# Redesigning a two-helix minibinder around a loop tryptophan

A tryptophan in a loop is the landmark of this site: both helices of the starting binder lean against it. It belongs to the target, a putative chagasin family peptidase inhibitor I42 from *Vitreoscilla*, and proteins of the chagasin family inhibit cysteine peptidases. The binder is a minibinder of 65 residues. Both the structures and the verdicts on binding below come from a computer model's assessment of each variant's interface; nothing was measured.

Target sequence: MKFVNRLAVLTLATVAASQAYAADDAKCPQTMKVGDTFEVSLETNASTGFQWQIHEKTDNVTVVSNRIQSSPSDSNMPLVGVPSQQLWVFKADAAGHAKIQLVYVRSWEADQVAKQWVCQNTITG

Starting binder sequence: SAIEEVKQLIREATRVKRKRQRALKKASPENAETLRQKIRKIKKGLFILRLDLEQLEEEARQAQQ

Here is the predicted structure of the unmutated complex.
């Protein structure tokens, strides 16, 4: 086996492709196809009483999951009192205009919106 | 302090939860599910705030040892 073939071909291409697909946690895709999913990760701190909630969502998008992420390696228990990420996964179910609006609120005073995230795009067949 | 701030949030959330629970007793069928969903969201927030309070109080106890 020639060591030149191993070193030149495989190492660099793999690293670049992996990083590109994981780079943007808050990005709204410009378009989607039916069956696509996408993820959004939003900063949250449960100690403040604030939570991300759906304010508006078109019927052609489904919430697949909504969970809090903490440090992946050391967390057998969620850490409270520190910032973490709330991970949302959405799925495109049908073609048409799509809108998702998330608001960062305390549930007992939901008219007091501290932050929002809005995504609008077009789902194609 | 952080402990007193979390206790205040728990008191406020509890007050609103109880107000909505009283309204639920009088609600029409059309409005009742919306009120139940709002109450569930407050209960979720209270559960997390109580865990946070327990952790803060434990840290305070350990700092005194």
């Amino acid at each position: 086996m020639k060591f030149v073939n191993r070193l030149a071909v495989l190492t660099l291409a793999t690293v670049a492709a992996s990083q590109a697909y994981a780079a943007d946690d808050a990005k709204c895709p410009q378009t989607m196809k039916v069956g696509d999913t996408f993820e959004v990760s939003l900063e949250t701190n449960a100690s403040t009483g604030f939570q991300w909630q759906i304010h508006e969502k078109t019927d052609n998008v489904t919430v697949v999951s909504n969970r809090i992420q903490s440090s992946p390696s050391d967390s057998n228990m969620p850490l409270v009192g520190v910032p973490s990420q709330q991970l949302w996964v959405f799925k495109a179910d049908a073609a048409g205009h799509a809108k998702i609006q998330l608001v960062y609120v305390r549930s007992w005073e939901a008219d007091q919106v501290a932050k929002q995230w809005v995504c609008q795009n077009t789902i194609t067949g | 302090s952080a402990i007193e701030e979390v206790k205040q949030l728990i008191r406020e959330a509890t007050r609103v939860k109880r107000k909505r629970q009283r309204a639920l007793k009088k609600a029409s069928p059309e409005n009742a599910e919306t009120l139940r969903q709002k109450i569930r969201k407050i209960k979720k927030g209270l559960f997390i705030l109580r865990l946070d309070l327990e952790q803060l109080e434990e840290e305070a106890r350990q700092a005194q040892q």

The tryptophan is W108 of the target. In the starting design, L9, A13 and V16 on the binder's helix 1 packed against it, as did I42 on helix 2. Farther along helix 2, I48 met the target's A46, L49 met S47, D52 met S47, V80 and G81, and Q55 met V80. (The I42 in the target's name is a family label, unrelated to the binder's residue I42.) Each step below was made on the working design, meaning the best design so far.

## Step 1: L9T

L9 sat on helix 1, with its greasy side chain against the target's T48 and W108. The substitution put a shorter, partly polar threonine there. L9T was a poorer predicted binder, and the starting design stayed in place. The model did not settle on a placement for this variant, so T9's contacts are unknown. A likely reason is the loss of nonpolar surface beside the tryptophan.

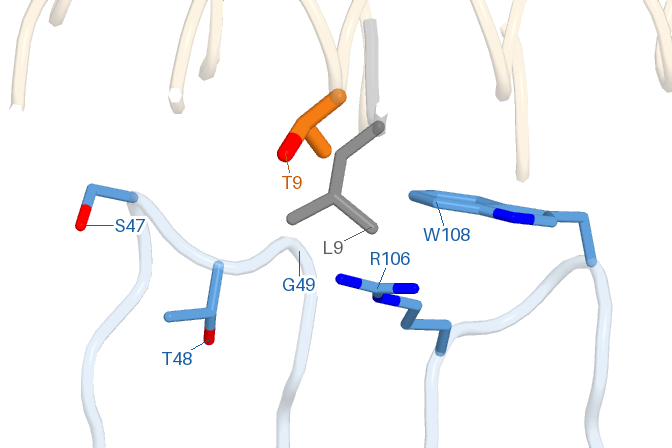
L9T beside the target's T48 and W108, with the old side chain gray, the new one orange and the target's residues blue. Only one of the repeated predictions is pictured each time, with dashes for its possible hydrogen bonds; only those that persist from model to model count as bonds in the text.

## Step 2: I42L and D52Y

Two helix 2 residues changed together. I42 packed on the target's S107 and W108; D52 hydrogen-bonded to S47 and to the backbone of G81, and also packed on S47 and V80. The pair was predicted to be harmful, so neither substitution was kept. The binding pose was uncertain, and the two effects cannot be separated. Tyrosine's much greater size at position 52 may have been part of the problem.

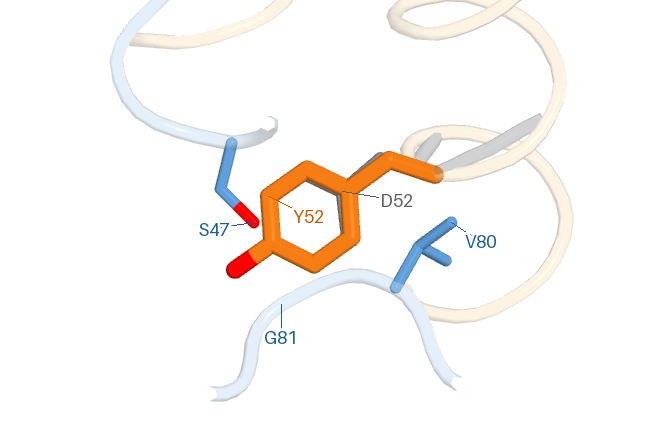
D52Y laid onto the earlier design's pose, near the target's S47, V80 and G81.

## Step 3: I42Y

Here position 42 changed alone. Isoleucine, a compact nonpolar residue, had been packing on the target's S107 and W108; tyrosine is larger, aromatic and carries a hydroxyl. This variant scored below the working design, which remained unchanged. No dependable contacts were predicted for Y42. The bulkier ring may simply have been too large for the space isoleucine filled.

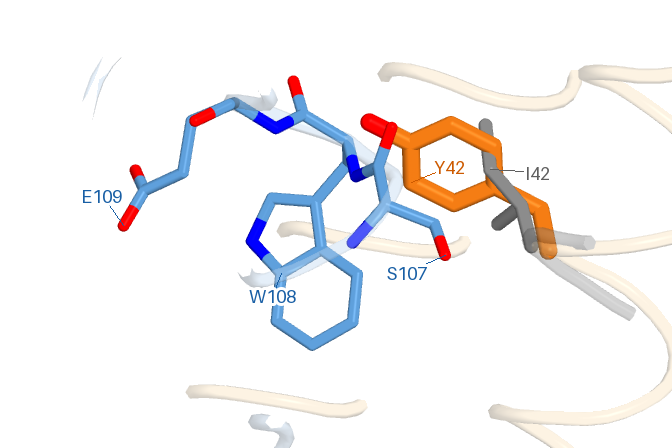
I42Y laid onto the earlier design's pose, near the target's S107 and W108.

## Step 4: E12M

E12, on helix 1, only grazed the target's W108. Methionine replaced its negative charge with a flexible, nonpolar side chain, the kind that often suits an aromatic neighbor. Even so, the substitution was computed to be unfavorable and was dropped. The model gave no trustworthy position for M12, and the contacts do not explain the result.

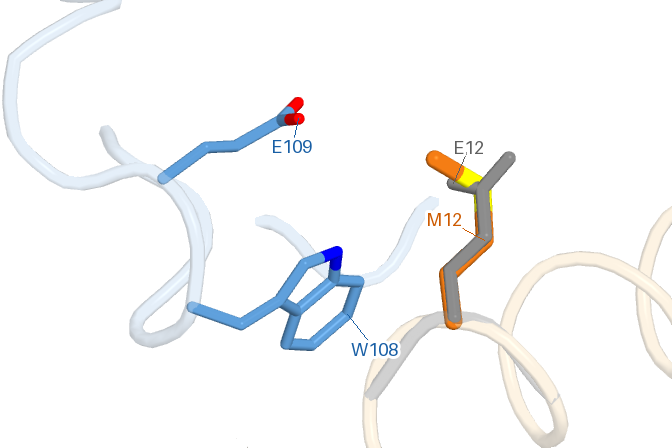
E12M laid onto the earlier design's pose, near the target's W108 and E109.

## Step 5: A13K

A13 was the small residue of helix 1 that rested on the target's W108. Lysine brought a long, positively charged chain to the same spot. The change was predicted to diminish binding, and A13 was retained. Where K13 would go remained unresolved. Both its length and its charge are plausible culprits, since alanine had needed little room against the tryptophan.

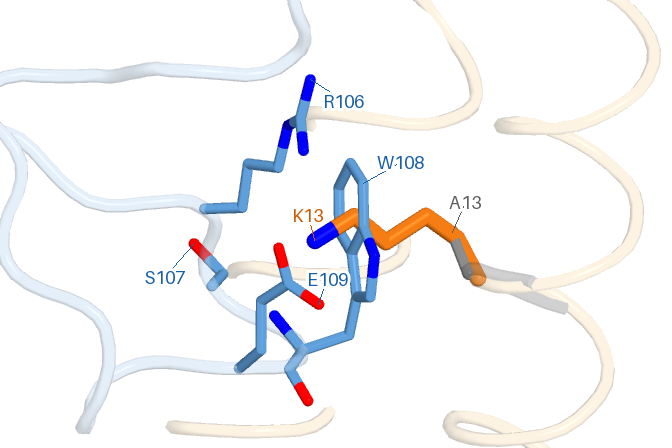
A13K laid onto the earlier design's pose, near the target's R106, S107 and W108.

## Step 6: V16F

V16 lay farther along helix 1, also packed on the target's W108. Phenylalanine kept the position nonpolar but made it larger and aromatic. By the model's reckoning V16F was a poorer binder, and valine stayed. The prediction did not commit to a pose for the variant. Since polarity barely changed, the added size is the likelier cause.

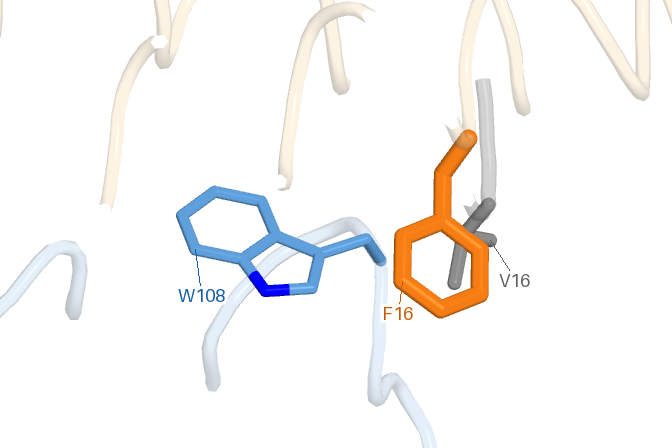
V16F beside the target's W108.

## Step 7: A13V

Position 13 came up again, this time with a modest enlargement: valine in place of the alanine that touched the target's W108. No charge was involved, and the side chain remained nonpolar. The substitution was predicted to be harmful, and the working design kept A13. Its contacts could not be assigned with confidence. The result suggests that even slight extra bulk is unwelcome here.

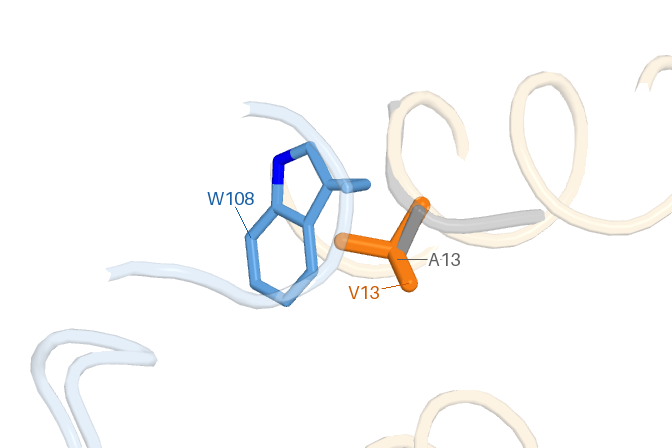
A13V laid onto the earlier design's pose, near the target's W108.

## Step 8: I48V and L49N

These neighbors on helix 2 changed together. I48 packed on the target's A46, and L49 on its S47. Valine trimmed the first side chain slightly, while asparagine made the second polar. Together they scored below the working design, and both were set aside. The pose was too uncertain to read new contacts from. Losing leucine's nonpolar surface at position 49 may have mattered, but the pairing leaves that unproven.

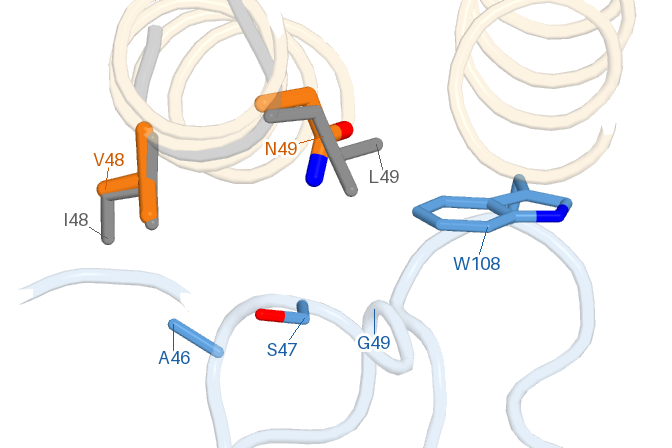
I48V and L49N laid onto the earlier design's pose, near the target's A46, S47 and G49.

## Step 9: D52A

D52 returned, now by itself. Its side chain hydrogen-bonded to the target's S47 and to the backbone of G81, and it packed on S47 and V80. Alanine could make none of those hydrogen bonds. D52A was a far better predicted binder and became the working design. A52 kept only the packing on S47. One inference is that a charged group was costly beside nonpolar V80, more so than its hydrogen bonds repaid.

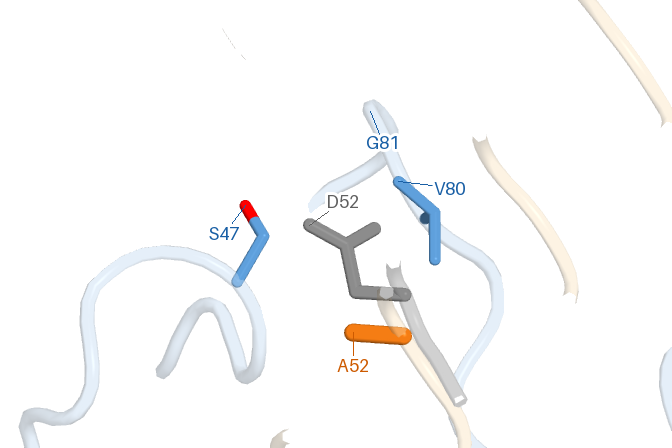
D52A beside the target's S47, V80 and G81.

## Step 10: A13I and L51Q

With D52A in place, two more positions changed at once. A13 still packed on the target's W108, whereas L51, on helix 2, had no steady contact with the target. Isoleucine enlarged the first; glutamine made the second polar. The pair was computed to be strongly unfavorable, and neither was adopted. No reliable pose emerged. Extra bulk at position 13 is a reasonable suspect, though L51Q may have contributed.

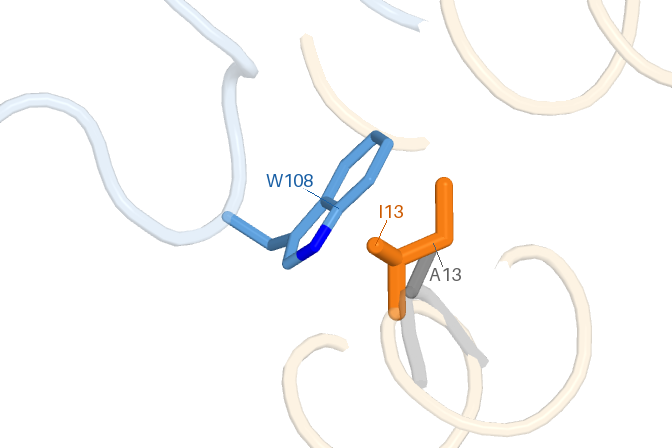
A13I laid onto the earlier design's pose, near the target's W108.

## Step 11: L49Y and E59D

In the working design L49 now packed on the target's W108, and E59, near the end of helix 2, came only marginally close to V80. Tyrosine replaced the leucine, and aspartate shortened the acidic side chain. This combination was predicted to be severely harmful and went no further. The model could not place it firmly. Tyrosine's size may have been at fault, but neither change was tested apart from the other.

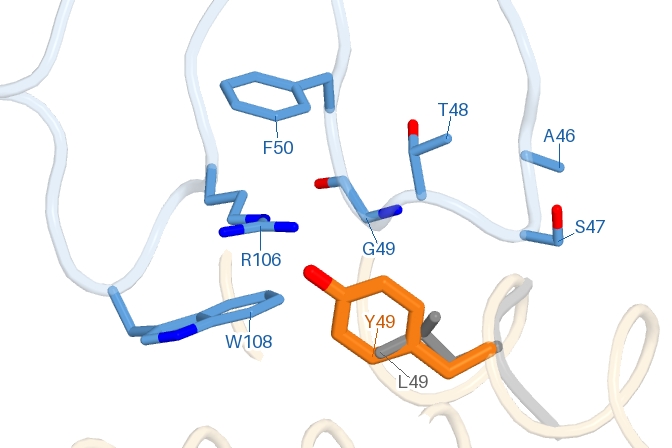
L49Y laid onto the earlier design's pose, near the target's S47, G49 and W108.

## Step 12: A13Y

Tyrosine was the next side chain at position 13, where alanine packed on the target's W108. It offered one aromatic ring to another, at the price of much more volume. The substitution was predicted to diminish binding greatly, and alanine stayed. Y13's contacts were left undetermined. Whatever ring-to-ring attraction was possible, size probably outweighed it.

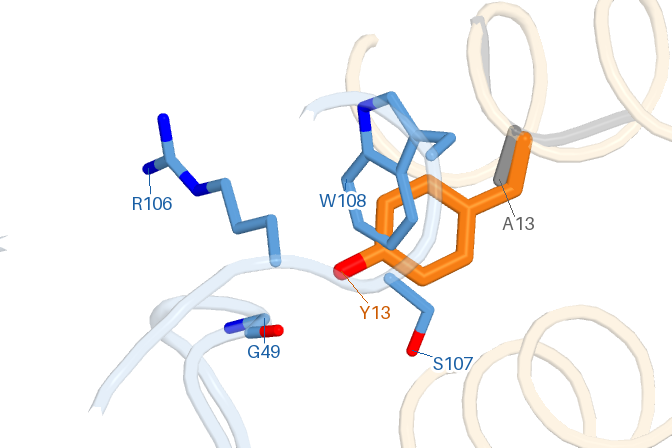
A13Y laid onto the earlier design's pose, near the target's R106, S107 and W108.

## Step 13: I48S

I48 packed on the target's A46. Serine is smaller and polar, so most of the nonpolar surface at this position went away. I48S was predicted to be harmless, scoring level with the working design, which was left as it was. S48 only brushed A46, while the binder's L49 gained packing on the target's G49. That new contact may have offset the loss.

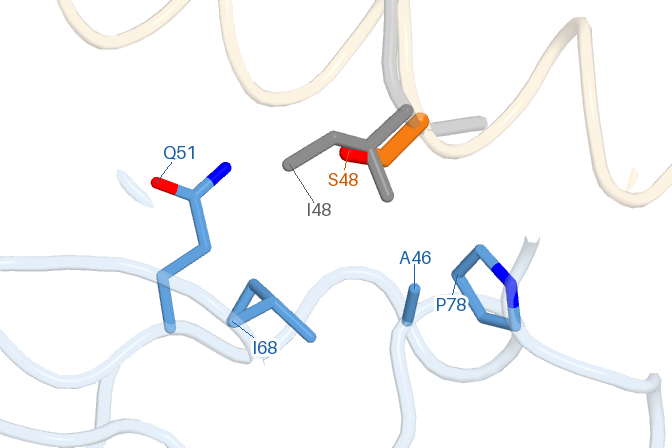
I48S beside the target's A46, Q51 and I68.

## Step 14: L9R

At position 9, leucine was still packing on the target's T48 and W108. Arginine swapped it for a long, positively charged side chain. L9R scored far below the working design and was rejected. The new arginine ended up close to the target's R106, which also carries a positive charge. Repulsion between the two is the probable reason, along with the loss of leucine's packing.

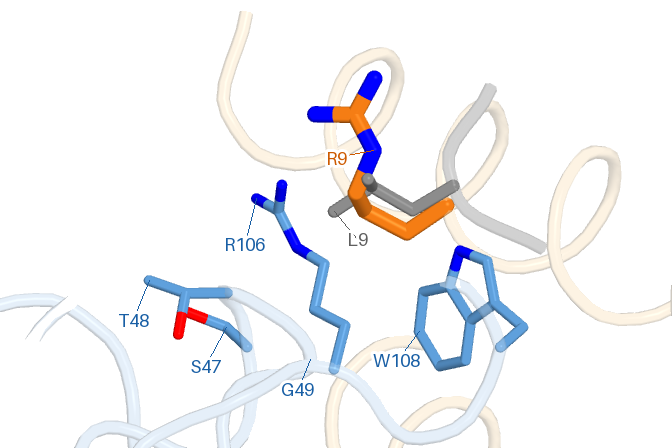
L9R beside the target's T48, R106 and W108.

## Step 15: E59Q

E59 made only marginal contact with the target's V80. Glutamine has nearly the same shape but no charge. E59Q was predicted to boost binding, and it was carried forward. Q59 still just skimmed V80. Elsewhere, L49 gained packing on the target's G49, and Q55 exchanged its packing on V80 for packing on P78 and a side-chain hydrogen bond to the backbone of M77. Removing a charge near nonpolar V80 may have helped.

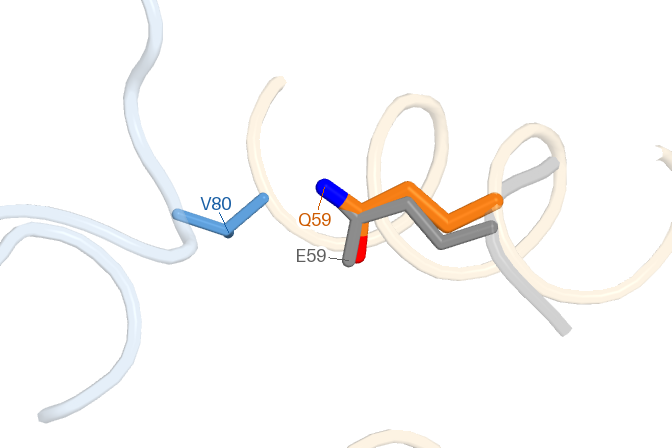
E59Q beside the target's V80.

## Step 16: L9Q

Glutamine, polar but uncharged, now took the place of L9, which packed on the target's T48 and W108. It was a poorer predicted binder, so leucine remained. Q9 did form hydrogen bonds to R106 and W108 and packed on R106. However, the binder's V6 lost its packing on S47, L51 lost its packing on L79, and K41 lost a backbone hydrogen bond to S107. The new polar contacts probably did not make up for the lost packing.

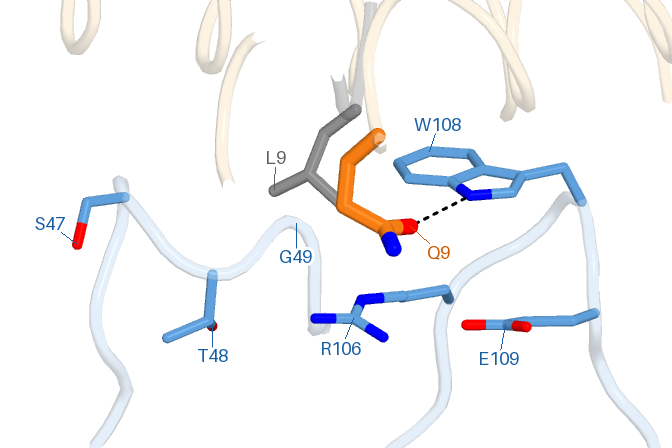
L9Q beside the target's T48, R106 and W108.

## Step 17: G45H

G45 on helix 2 hardly reached the target's Q51. Histidine gave this bare position a sizable polar ring. The model predicted no real change in binding, and G45 stayed. H45 hydrogen-bonded to S107 and its backbone, packed on Q51, R106, S107 and W108, and made a backbone hydrogen bond to Q51. Meanwhile, the binder's I48 lost A46, L49 lost G49, and A52 shifted from S47 to A46. Gains and losses may have roughly cancelled.

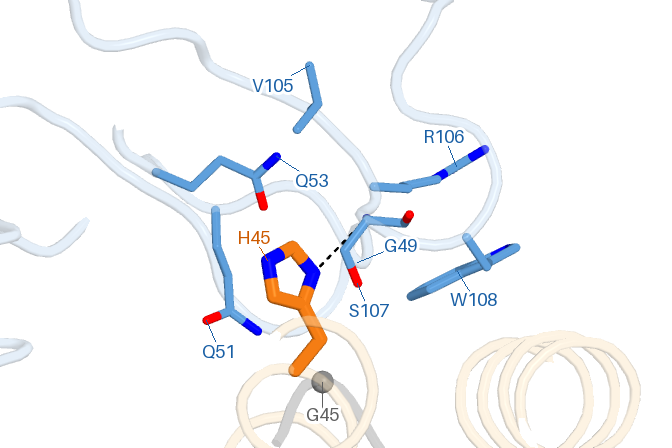
G45H beside the target's Q51, R106, S107 and W108.

## Step 18: G45S and I48L

Two helix 2 positions changed together. G45 was barely in reach of the target's Q51, while I48 packed on A46 and I68. Serine added a small polar group, and leucine rearranged the same nonpolar bulk. The pair was computed to be favorable and became the working design. S45 hydrogen-bonded to Q51 and S107 and packed on W108; L48 packed on Q51 and I68. Serine's small size may have allowed polar contacts without crowding, but the benefit cannot be assigned to either substitution.

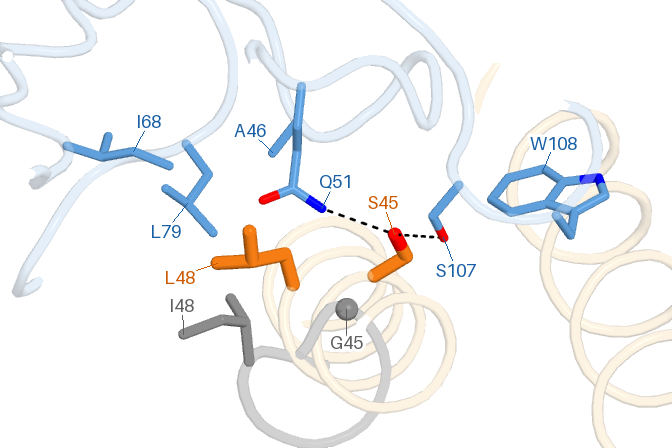
G45S and I48L beside the target's Q51, I68, S107 and W108.

## Step 19: K43E

K43, on helix 2, had no steady contact with the target. Glutamate reversed its charge from positive to negative. The substitution was predicted to be neutral, and K43 was kept. E43 found no steady contact either, which fits a position that plays no direct part in the interface.

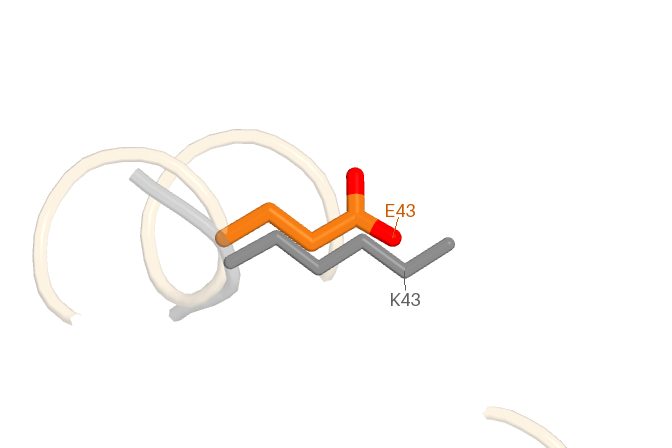
K43E on the binder's helix 2, with no target residue close enough to be drawn.

## The final design

The best design overall was the one reached at step 18, carrying D52A, E59Q, G45S and I48L. It was a far better predicted binder than the starting design, with a confidently modelled interface.

Final binder sequence: SAIEEVKQLIREATRVKRKRQRALKKASPENAETLRQKIRKIKKSLFLLRLALEQLEEQARQAQQ

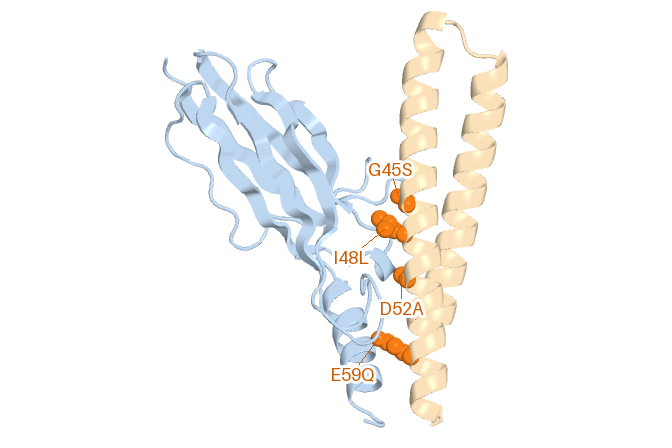
The whole final complex, with the target pale blue, the binder pale orange and the side chains that differ from the start shown as orange spheres.

## What this target wants from a binder

The predictions favor a snug, nonpolar surface around the target's W108. On helix 1, that means leucine at position 9, where threonine, glutamine and arginine all did worse; a positive charge there also risks meeting R106. Position 13 should stay alanine: valine, lysine and tyrosine each lowered the prediction, as did isoleucine alongside L51Q. Valine at 16 was preferred to phenylalanine, the only alternative tried. E12 is best left alone, though the reason is unclear.

On helix 2, isoleucine at 42 was favored over tyrosine. Leucine at 49 looks valuable, but both of its replacements were tested with partners. Position 48 is more forgiving: serine was neutral, and leucine did well together with G45S. At 45, a small polar serine can reach Q51 and S107, although its own contribution was not isolated.

Near V80, the predictions favor shedding negative charge. Alanine at 52 brought a large gain and glutamine at 59 a further one. Q55 deserves to be kept as well: in the final model its side chain hydrogen-bonds to the backbone of M77, L79 and V80. The broader lesson is to avoid bulk where the helices press on W108, and not to assume that an added hydrogen bond will repay lost packing.